Substitutions in a minibinder designed against a YbjN domain-containing protein

The target was the YbjN domain-containing protein of Kaistella daneshvariae.

Target sequence: MKTKFTILILFCLFANFFHGQTTVLQSGTTLAALEDYYKKAGYTILDKGDGYLELKQGQKDSFFLDSSSYFLVFSTNPLLKENISQSKIDALLGRINDGPVVKAIHVPEKRKLLVEYYFPVSKGYTLETLLEVSSFFQSFAFGVYDKDQEKILE

Starting binder sequence: SLQALYKKLLKTPMSNEGKLEEYFKEYLRLNGIDPDDLSDEDFANMFDFFKAFVRRLKRAAGVPDN

A model of the two together, with the target as the first chain:
Amino acid sequence: MKTKFTILILFCLFANFFHGQTTVLQSGTTLAALEDYYKKAGYTILDKGDGYLELKQGQKDSFFLDSSSYFLVFSTNPLLKENISQSKIDALLGRINDGPVVKAIHVPEKRKLLVEYYFPVSKGYTLETLLEVSSFFQSFAFGVYDKDQEKILE
Amino acid sequence: SLQALYKKLLKTPMSNEGKLEEYFKEYLRLNGIDPDDLSDEDFANMFDFFKAFVRRLKRAAGVPDN
């Protein structure tokens, strides 16, 4: 009886140690390695190619993750409604770009915005922070749709 | 204008780095940055960043890299 309790207490202590660990990633961590981490975190890989992943978590909107020297770049391509005047598009861009965190540009060719967030990686980062930012980017935490006062996005 | 530059970038293959570098300098000037004020290291790093942006621009526009 005492030996079983001692073993159980030791397992609980070890579990607490492993539960508290963070995964530290270097700036050179490959997208292939990140793909594995995202899959383990419950993401679906919708697409991948040279220098990018497209990621989806459950019912949230998908996003792109692109690698670069100093940043992992989160982006999404919101679709504009048809027949929206340029003045309304420019007004929305102004509201987004006057705010912090994200930038947006108009891509007329497919009636899209390109909305980007730059996550700095030059000194390394944690998987926990990366996944937290991923969740916020998907769930309107960066406020792009809240700034769409004239309801010009699909 | 930046929109005019984006249209040029969409028509430029990613393999044509000479043309991309010309447009990168134009991009810098449109943002009030003289390309000649950048060190060689800063220029190279910012150009790599710019090329990555062009890939994202092409993806949003539905345009292939080539």

All structures and effects described here were predicted computationally and have not been verified by measurement.

The first variant carried G18A, in helix 2 of the binder, where Gly18 made no persistent contact with the target. Introduced into this binder, the substitution was predicted to be neutral for binding. Ala18 also stayed clear of the target, and the starting design remained the running best.

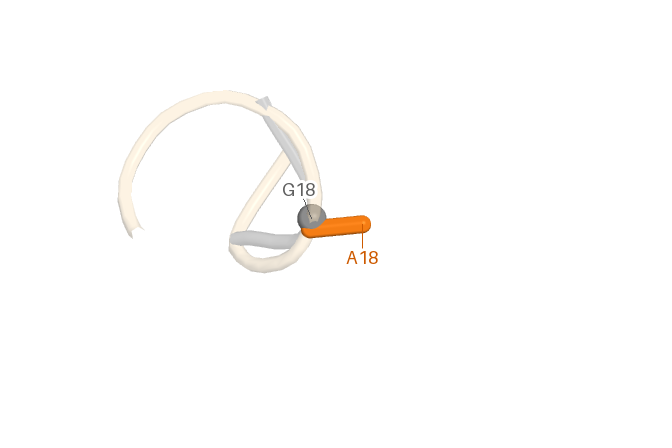
G18A, with the old side chain in gray and the new in orange; target residues, blue in the close-ups, are too distant to appear here. Here and below, any dashes link polar atoms that lie close in one sampled model; the text counts only contacts that most of the models share.

G18A/I33V combined that substitution with a shorter side chain at binder Ile33, a loop residue that also lay outside the interface. The modelled interface was about as good as that of the running best. Neither new residue engaged the target, which probably explained the lack of effect.

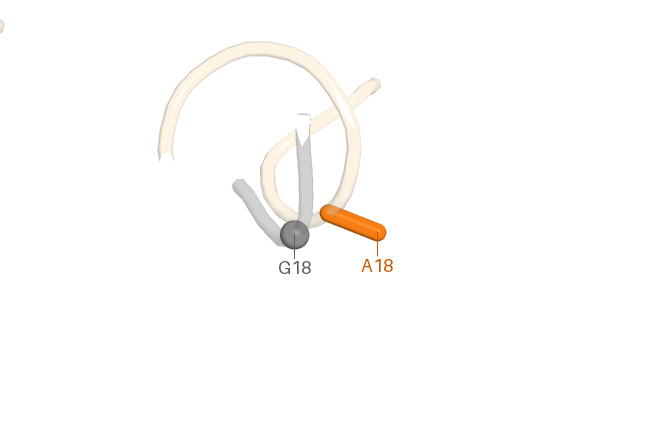
G18A in the G18A/I33V variant, with no target residue near enough to be drawn.

Y27K placed a positive charge in binder helix 2, where Tyr27 had no stable partner on the target. With Y27K, the design likely ranked alongside the running best as a binder. The lysine formed no lasting contact either.

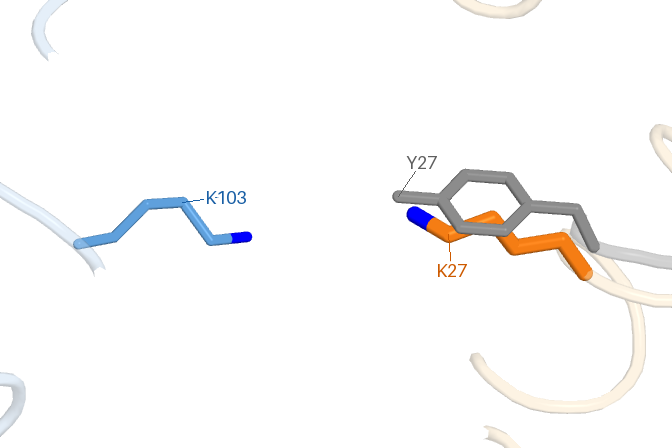
Y27K, shown with target Lys103.

Y23H/I33V altered binder Tyr23 in helix 2 and Ile33 in the loop, neither of which engaged the target. The variant was predicted to behave as a binder equivalent to the running best. Both new residues stayed outside the interface. Binder Arg59 lost its hydrogen bond to target Ser75, suggesting that this bond was dispensable.

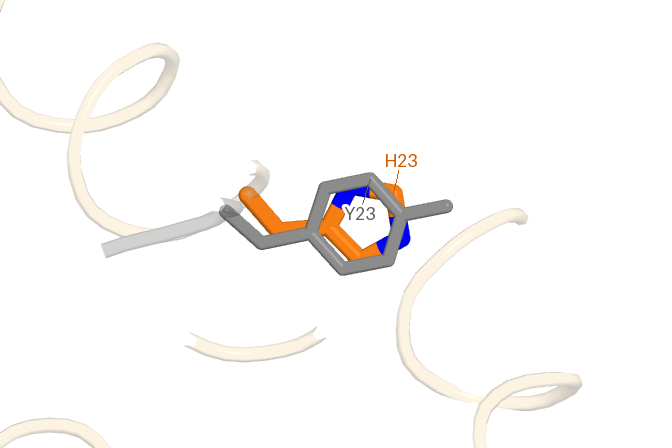
Y23H, with no target residue within drawing range.

N31Q added a methylene group to binder Asn31, another helix 2 residue without a regular target contact. The substitution was a neutral change for predicted binding. Gln31 kept the amide chemistry, and its extra length brought no new interaction.

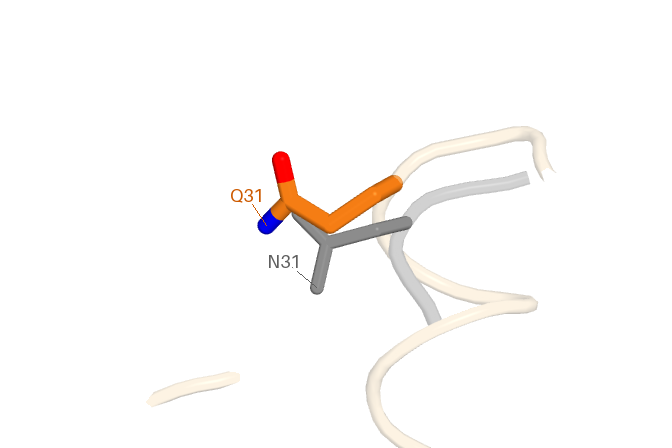
N31Q, with no target residue close enough to show.

L57A/R59M changed two residues in binder helix 3. Leu57 had grazed target Ile105, Val107 and Leu114, while Arg59 had rested against target Phe64, formed a salt bridge with Asp66 and hydrogen-bonded to Ser75. The predicted interface was far worse than that of the running best, and the variant could not be placed reliably on the target. Methionine cannot form a salt bridge and alanine offers less hydrophobic surface than leucine, so either substitution could have contributed.

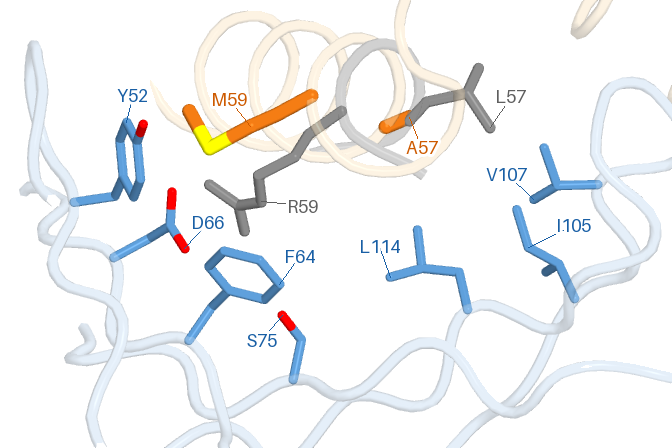
L57A/R59M laid onto the earlier design's pose, with target Phe64, Asp66, Ser75, Ile105, Val107 and Leu114.

Q3K/D48N replaced binder Gln3 in helix 1, which had hydrogen-bonded to the backbone of target His106, and binder Asp48 in helix 3, which had lightly touched target Ser69. With this pair, the design likely ranked below the running best as a binder. Lys3 only brushed target Gln86, and Asn48 held no steady contact. The missing backbone bond was a plausible cause, although the two substitutions were not separated.

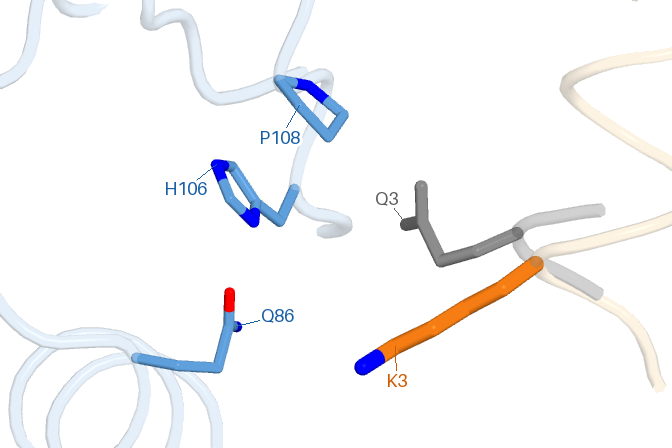
Q3K, with target Gln86, His106 and Pro108.

Q3H changed only binder Gln3, the partner of the target His106 backbone. In the model, the variant behaved as a compromised binder. His3 lay against target Pro108 and did not make the hydrogen bond. Since lysine had also failed to make it, the reach and geometry of the glutamine amide seemed to suit this backbone site.

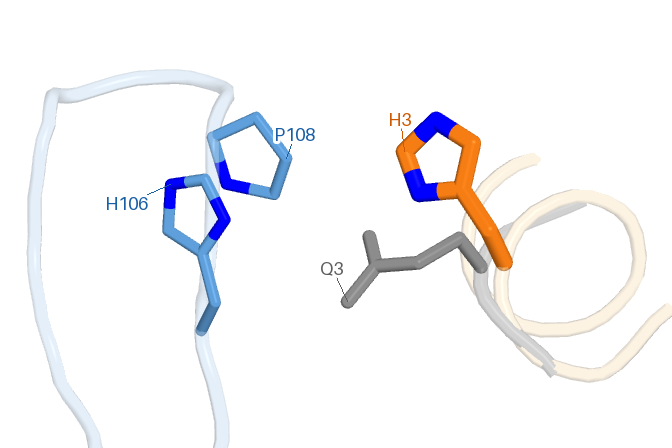
Q3H, with target His106 and Pro108.

L57A alone shortened the binder leucine that had skimmed target Ile105, Val107 and Leu114. Introduced into this binder, it was a predicted setback for binding. Ala57 retained faint contact with Val107 and Leu114. Binder Asn45 and Asp48 gained hydrogen bonds to target Ser69, but binder Gln3, Tyr6 and Arg59 lost their contacts with target His106, Ile105 and Ser75, respectively. Despite its light contacts, leucine probably helped to seat the binder over this hydrophobic patch.

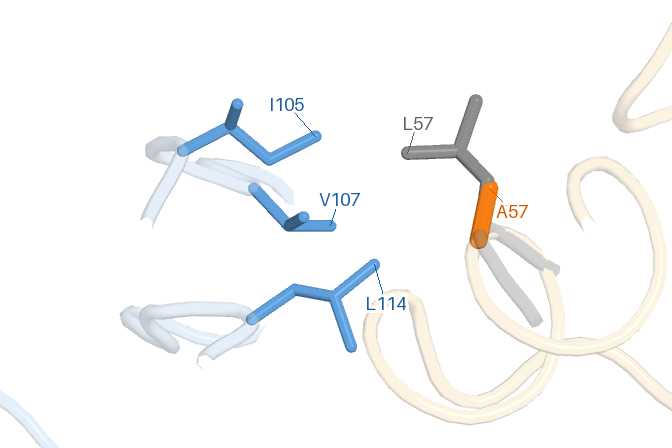
L57A, with target Ile105, Val107 and Leu114.

K7I/L57E replaced binder Lys7 in helix 1, which had just reached target Glu109, and put an acid in place of Leu57 beside the same patch. The computed interface was much poorer than that of the running best, and no dependable binding arrangement emerged. A carboxylate would be costly to bury among aliphatic side chains, though a contribution from K7I could not be excluded.

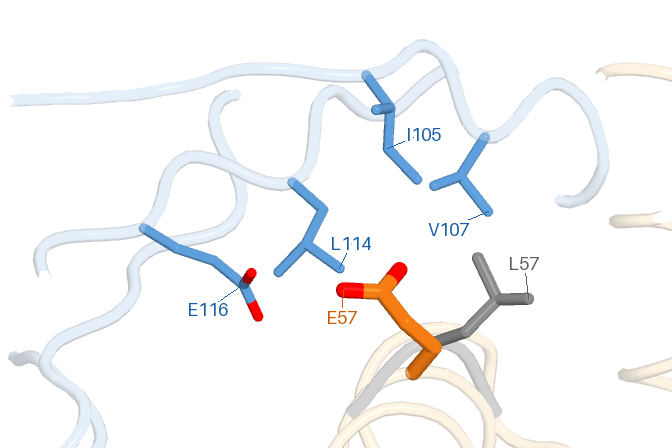
L57E laid onto the earlier design's pose, with target Ile105, Val107, Leu114 and Glu116.

K7Y/A61H introduced rings at binder Lys7, next to target Glu109, and at Ala61 in binder helix 3, which had grazed target Val107, Glu109 and Lys110. With these substitutions, the design likely ranked far below the running best as a binder. Its position on the target was too uncertain to assign contacts. Histidine may have crowded the target loop, or the exchange of lysine for tyrosine may have been responsible.

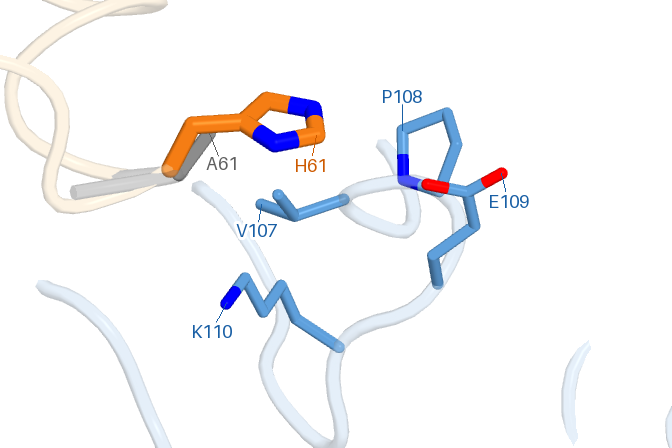
A61H, with target Val107, Pro108, Glu109 and Lys110.

R59E/A61F reversed the charge of binder Arg59, the salt-bridge partner of target Asp66, and enlarged binder Ala61 beside the target's Glu109 loop. The variant was predicted to behave as a severely compromised binder, with no well-defined placement. Repulsion between Glu59 and Asp66 and crowding by the phenyl ring were both reasonable explanations.

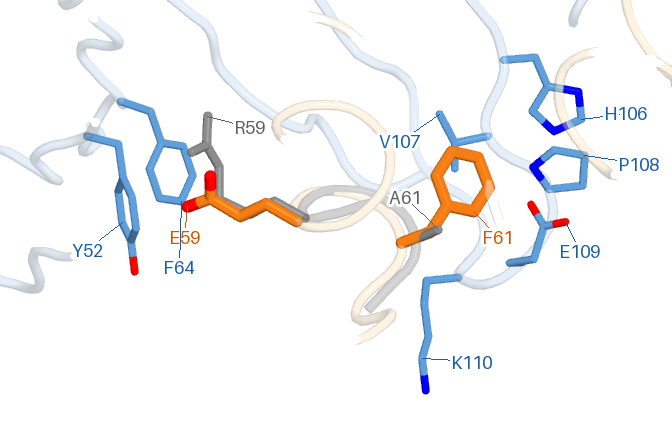
R59E/A61F laid onto the earlier design's pose, with target Tyr52, Phe64 and His106 through Lys110.

L10K/N45I altered binder Leu10 in helix 1, which had leaned on target Glu109, and binder Asn45 in helix 3, which had packed against and hydrogen-bonded to target Tyr70. Together, the substitutions were a large setback for predicted binding. Lys10 kept the packing and added a salt bridge to Glu109, and binder Arg56 gained contact with target Leu114. Ile45 still met Tyr70 but could not hydrogen-bond to it. That loss may have mattered, although the contacts did not account for so large a decline.

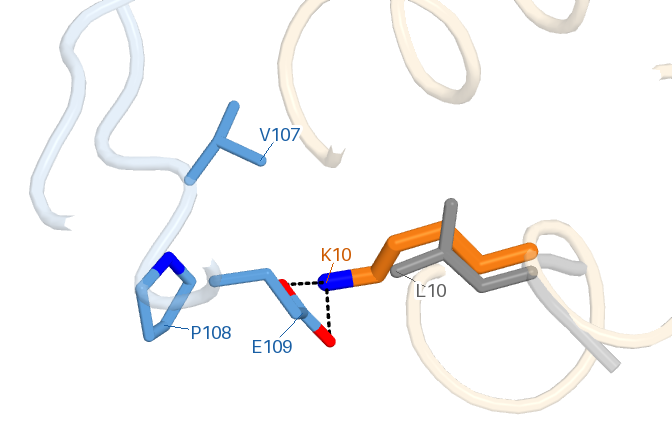
L10K, with target Val107, Pro108 and Glu109.

Y27D/A60G changed binder Tyr27, outside the interface, and removed the methyl group of Ala60 in binder helix 3, which had rested on target Val107. The resulting interface was likely equal to that of the running best. Gly60 made only glancing contact with target Asn77 and Lys112, binder Lys7 settled against target Glu109, and binder Arg59 lost its bond to target Ser75. The methyl contact appeared to be either minor or compensated.

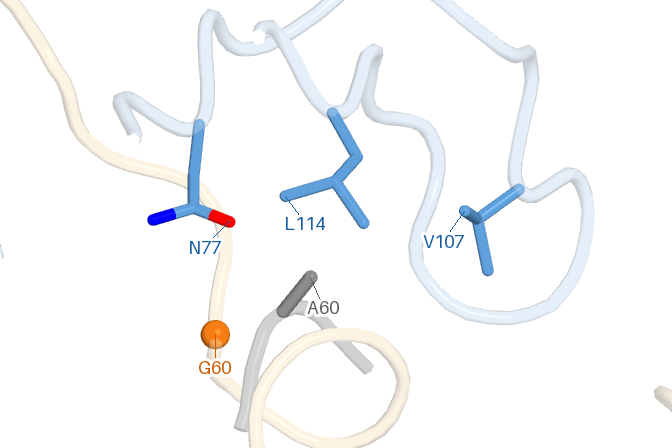
A60G, with target Asn77, Val107 and Leu114.

Y27F/N45A removed the hydroxyl of the noncontacting binder Tyr27 and the amide through which binder Asn45 had bonded to target Tyr70. With this pair, the design likely ranked below the running best as a binder. Ala45 touched Tyr70 without a hydrogen bond. Binder Tyr6 moved from target Ile105 to Glu109, binder Asp48 bonded to the target Ser69 backbone, and binder Gln3 and Arg59 lost their bonds to target His106 and Ser75. Both variants lacking Asn45 had declined, which suggested a role for its amide, though neither isolated it.

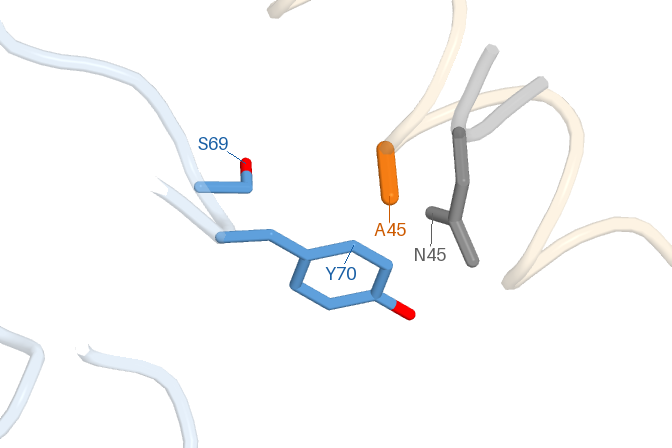
N45A, with target Ser69 and Tyr70.

F49I put a smaller, branched side chain in binder helix 3, where Phe49 had lain against target Phe71 and Tyr118. The variant was predicted to behave as an improved binder and became the running best. Ile49 contacted target Ser69 and Phe71. Binder Asn45 and Asp48 also closed on Ser69, with Asp48 bonding to its backbone, while binder Arg56 lost its packing against target Glu116 and binder Arg59 its bond to target Ser75. Removing the ring probably let the helix approach the target's Ser68–Tyr70 loop.

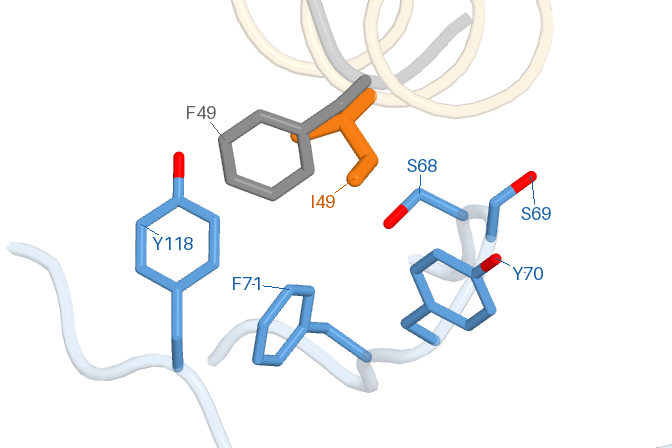
F49I, with target Ser68, Ser69, Tyr70, Phe71 and Tyr118.

Y23H/I49D, made in the F49I design, changed the noncontacting binder Tyr23 and put an acid in place of the isoleucine that had touched target Ser69 and Phe71. Introduced into this binder, the pair was a predicted improvement for binding, and both substitutions were carried forward. Asp49 hydrogen-bonded to target Ser68 and the backbone of Ser69 and Tyr70, and fitted against Ser68, Tyr70 and Phe71. Target Tyr70 also gained a hydrogen bond from binder Asp42 and packing from binder Met46, while binder Arg56 lost contact with target Leu114.

His23 remained outside the interface, and Y23H had earlier been part of a neutral variant, so I49D was the likelier source of the gain. A short carboxylate can accept hydrogen bonds from both hydroxyl and backbone NH groups, which probably suited this loop.

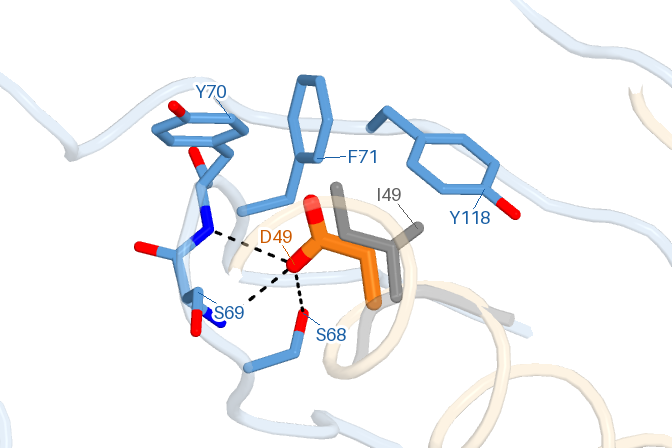
I49D, with target Ser68, Ser69, Tyr70, Phe71 and Tyr118.

R59N shortened and neutralized binder Arg59, which in the running best still lay against target Phe64 and paired with Asp66. The predicted interface was far worse than that of the running best. Asn59 made only marginal contact with target Phe64 and Asn77, and the salt bridge was gone. The position seemed to need the combined length and positive charge of arginine, in keeping with the variants that had carried methionine or glutamate there.

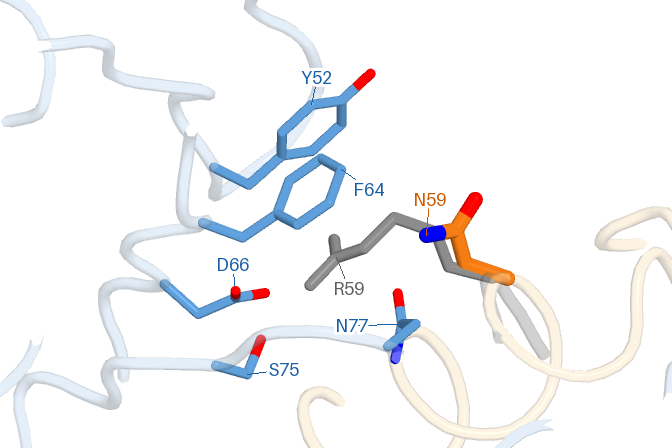
R59N, with target Tyr52, Phe64, Asp66, Ser75 and Asn77.

D49Y put an aromatic ring in place of binder Asp49, which had bonded to target Ser68 and the adjoining loop backbone. With D49Y, the design likely ranked far below the running best as a binder. Tyr49 still contacted target Ser68, Tyr70 and Phe71 and hydrogen-bonded to Ser69 and the Tyr70 backbone, and binder Arg56 regained packing against target Glu116. However, binder Asp42 and Asn45 lost their bonds to target Tyr70, and Asn45 came away from Ser69. As with phenylalanine, the bulky ring probably kept neighbouring binder residues from fitting the loop closely.

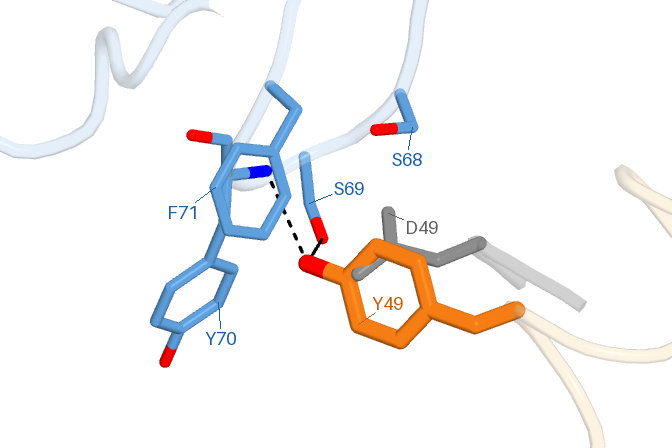
D49Y, with target Ser68, Ser69, Tyr70 and Phe71.

The best design overall carried Y23H/F49D relative to the start. It was predicted to be a far better binder than the starting design, and its interface was modelled with confidence.

Final binder sequence: SLQALYKKLLKTPMSNEGKLEEHFKEYLRLNGIDPDDLSDEDFANMFDDFKAFVRRLKRAAGVPDN

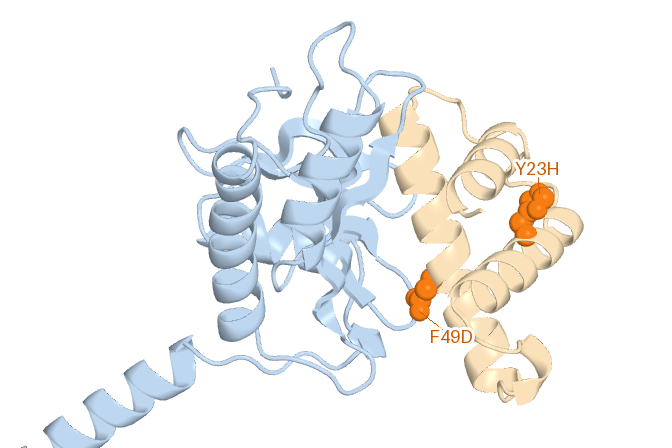
The final complex, with the target in pale blue, the binder in pale orange and the substituted His23 and Asp49 side chains as orange spheres.

Taken together, the predictions favored a binder whose helix 3 met the target's Ser68–Tyr70 loop with short polar side chains. Aspartate was the best residue tried at binder position 49, supported by hydrogen bonds from binder Asp42, Asn45 and Asp48 and by packing from Met46. Further along the helix, they favored a long, positive side chain at position 59 for target Phe64 and Asp66, and leucine at position 57 over target Ile105, Val107 and Leu114. In helix 1, glutamine was preferred at position 3 for the target His106 backbone. Binder Tyr6 and Phe53 covered target Ile105, and binder Arg56 engaged target Glu116 and Tyr118, but these residues were never varied.

The predictions disfavored aromatic bulk at binder position 49, shortening of Leu57 and replacement of Arg59 or Gln3. On the weaker evidence of paired substitutions, they also argued against an acid at position 57, large rings at position 61 and loss of the Asn45 amide, and advised caution at Lys7 and Leu10. Binder positions 18, 23, 27, 31 and 33 lay outside the interface and appeared tolerant of change, with no evident benefit to predicted binding.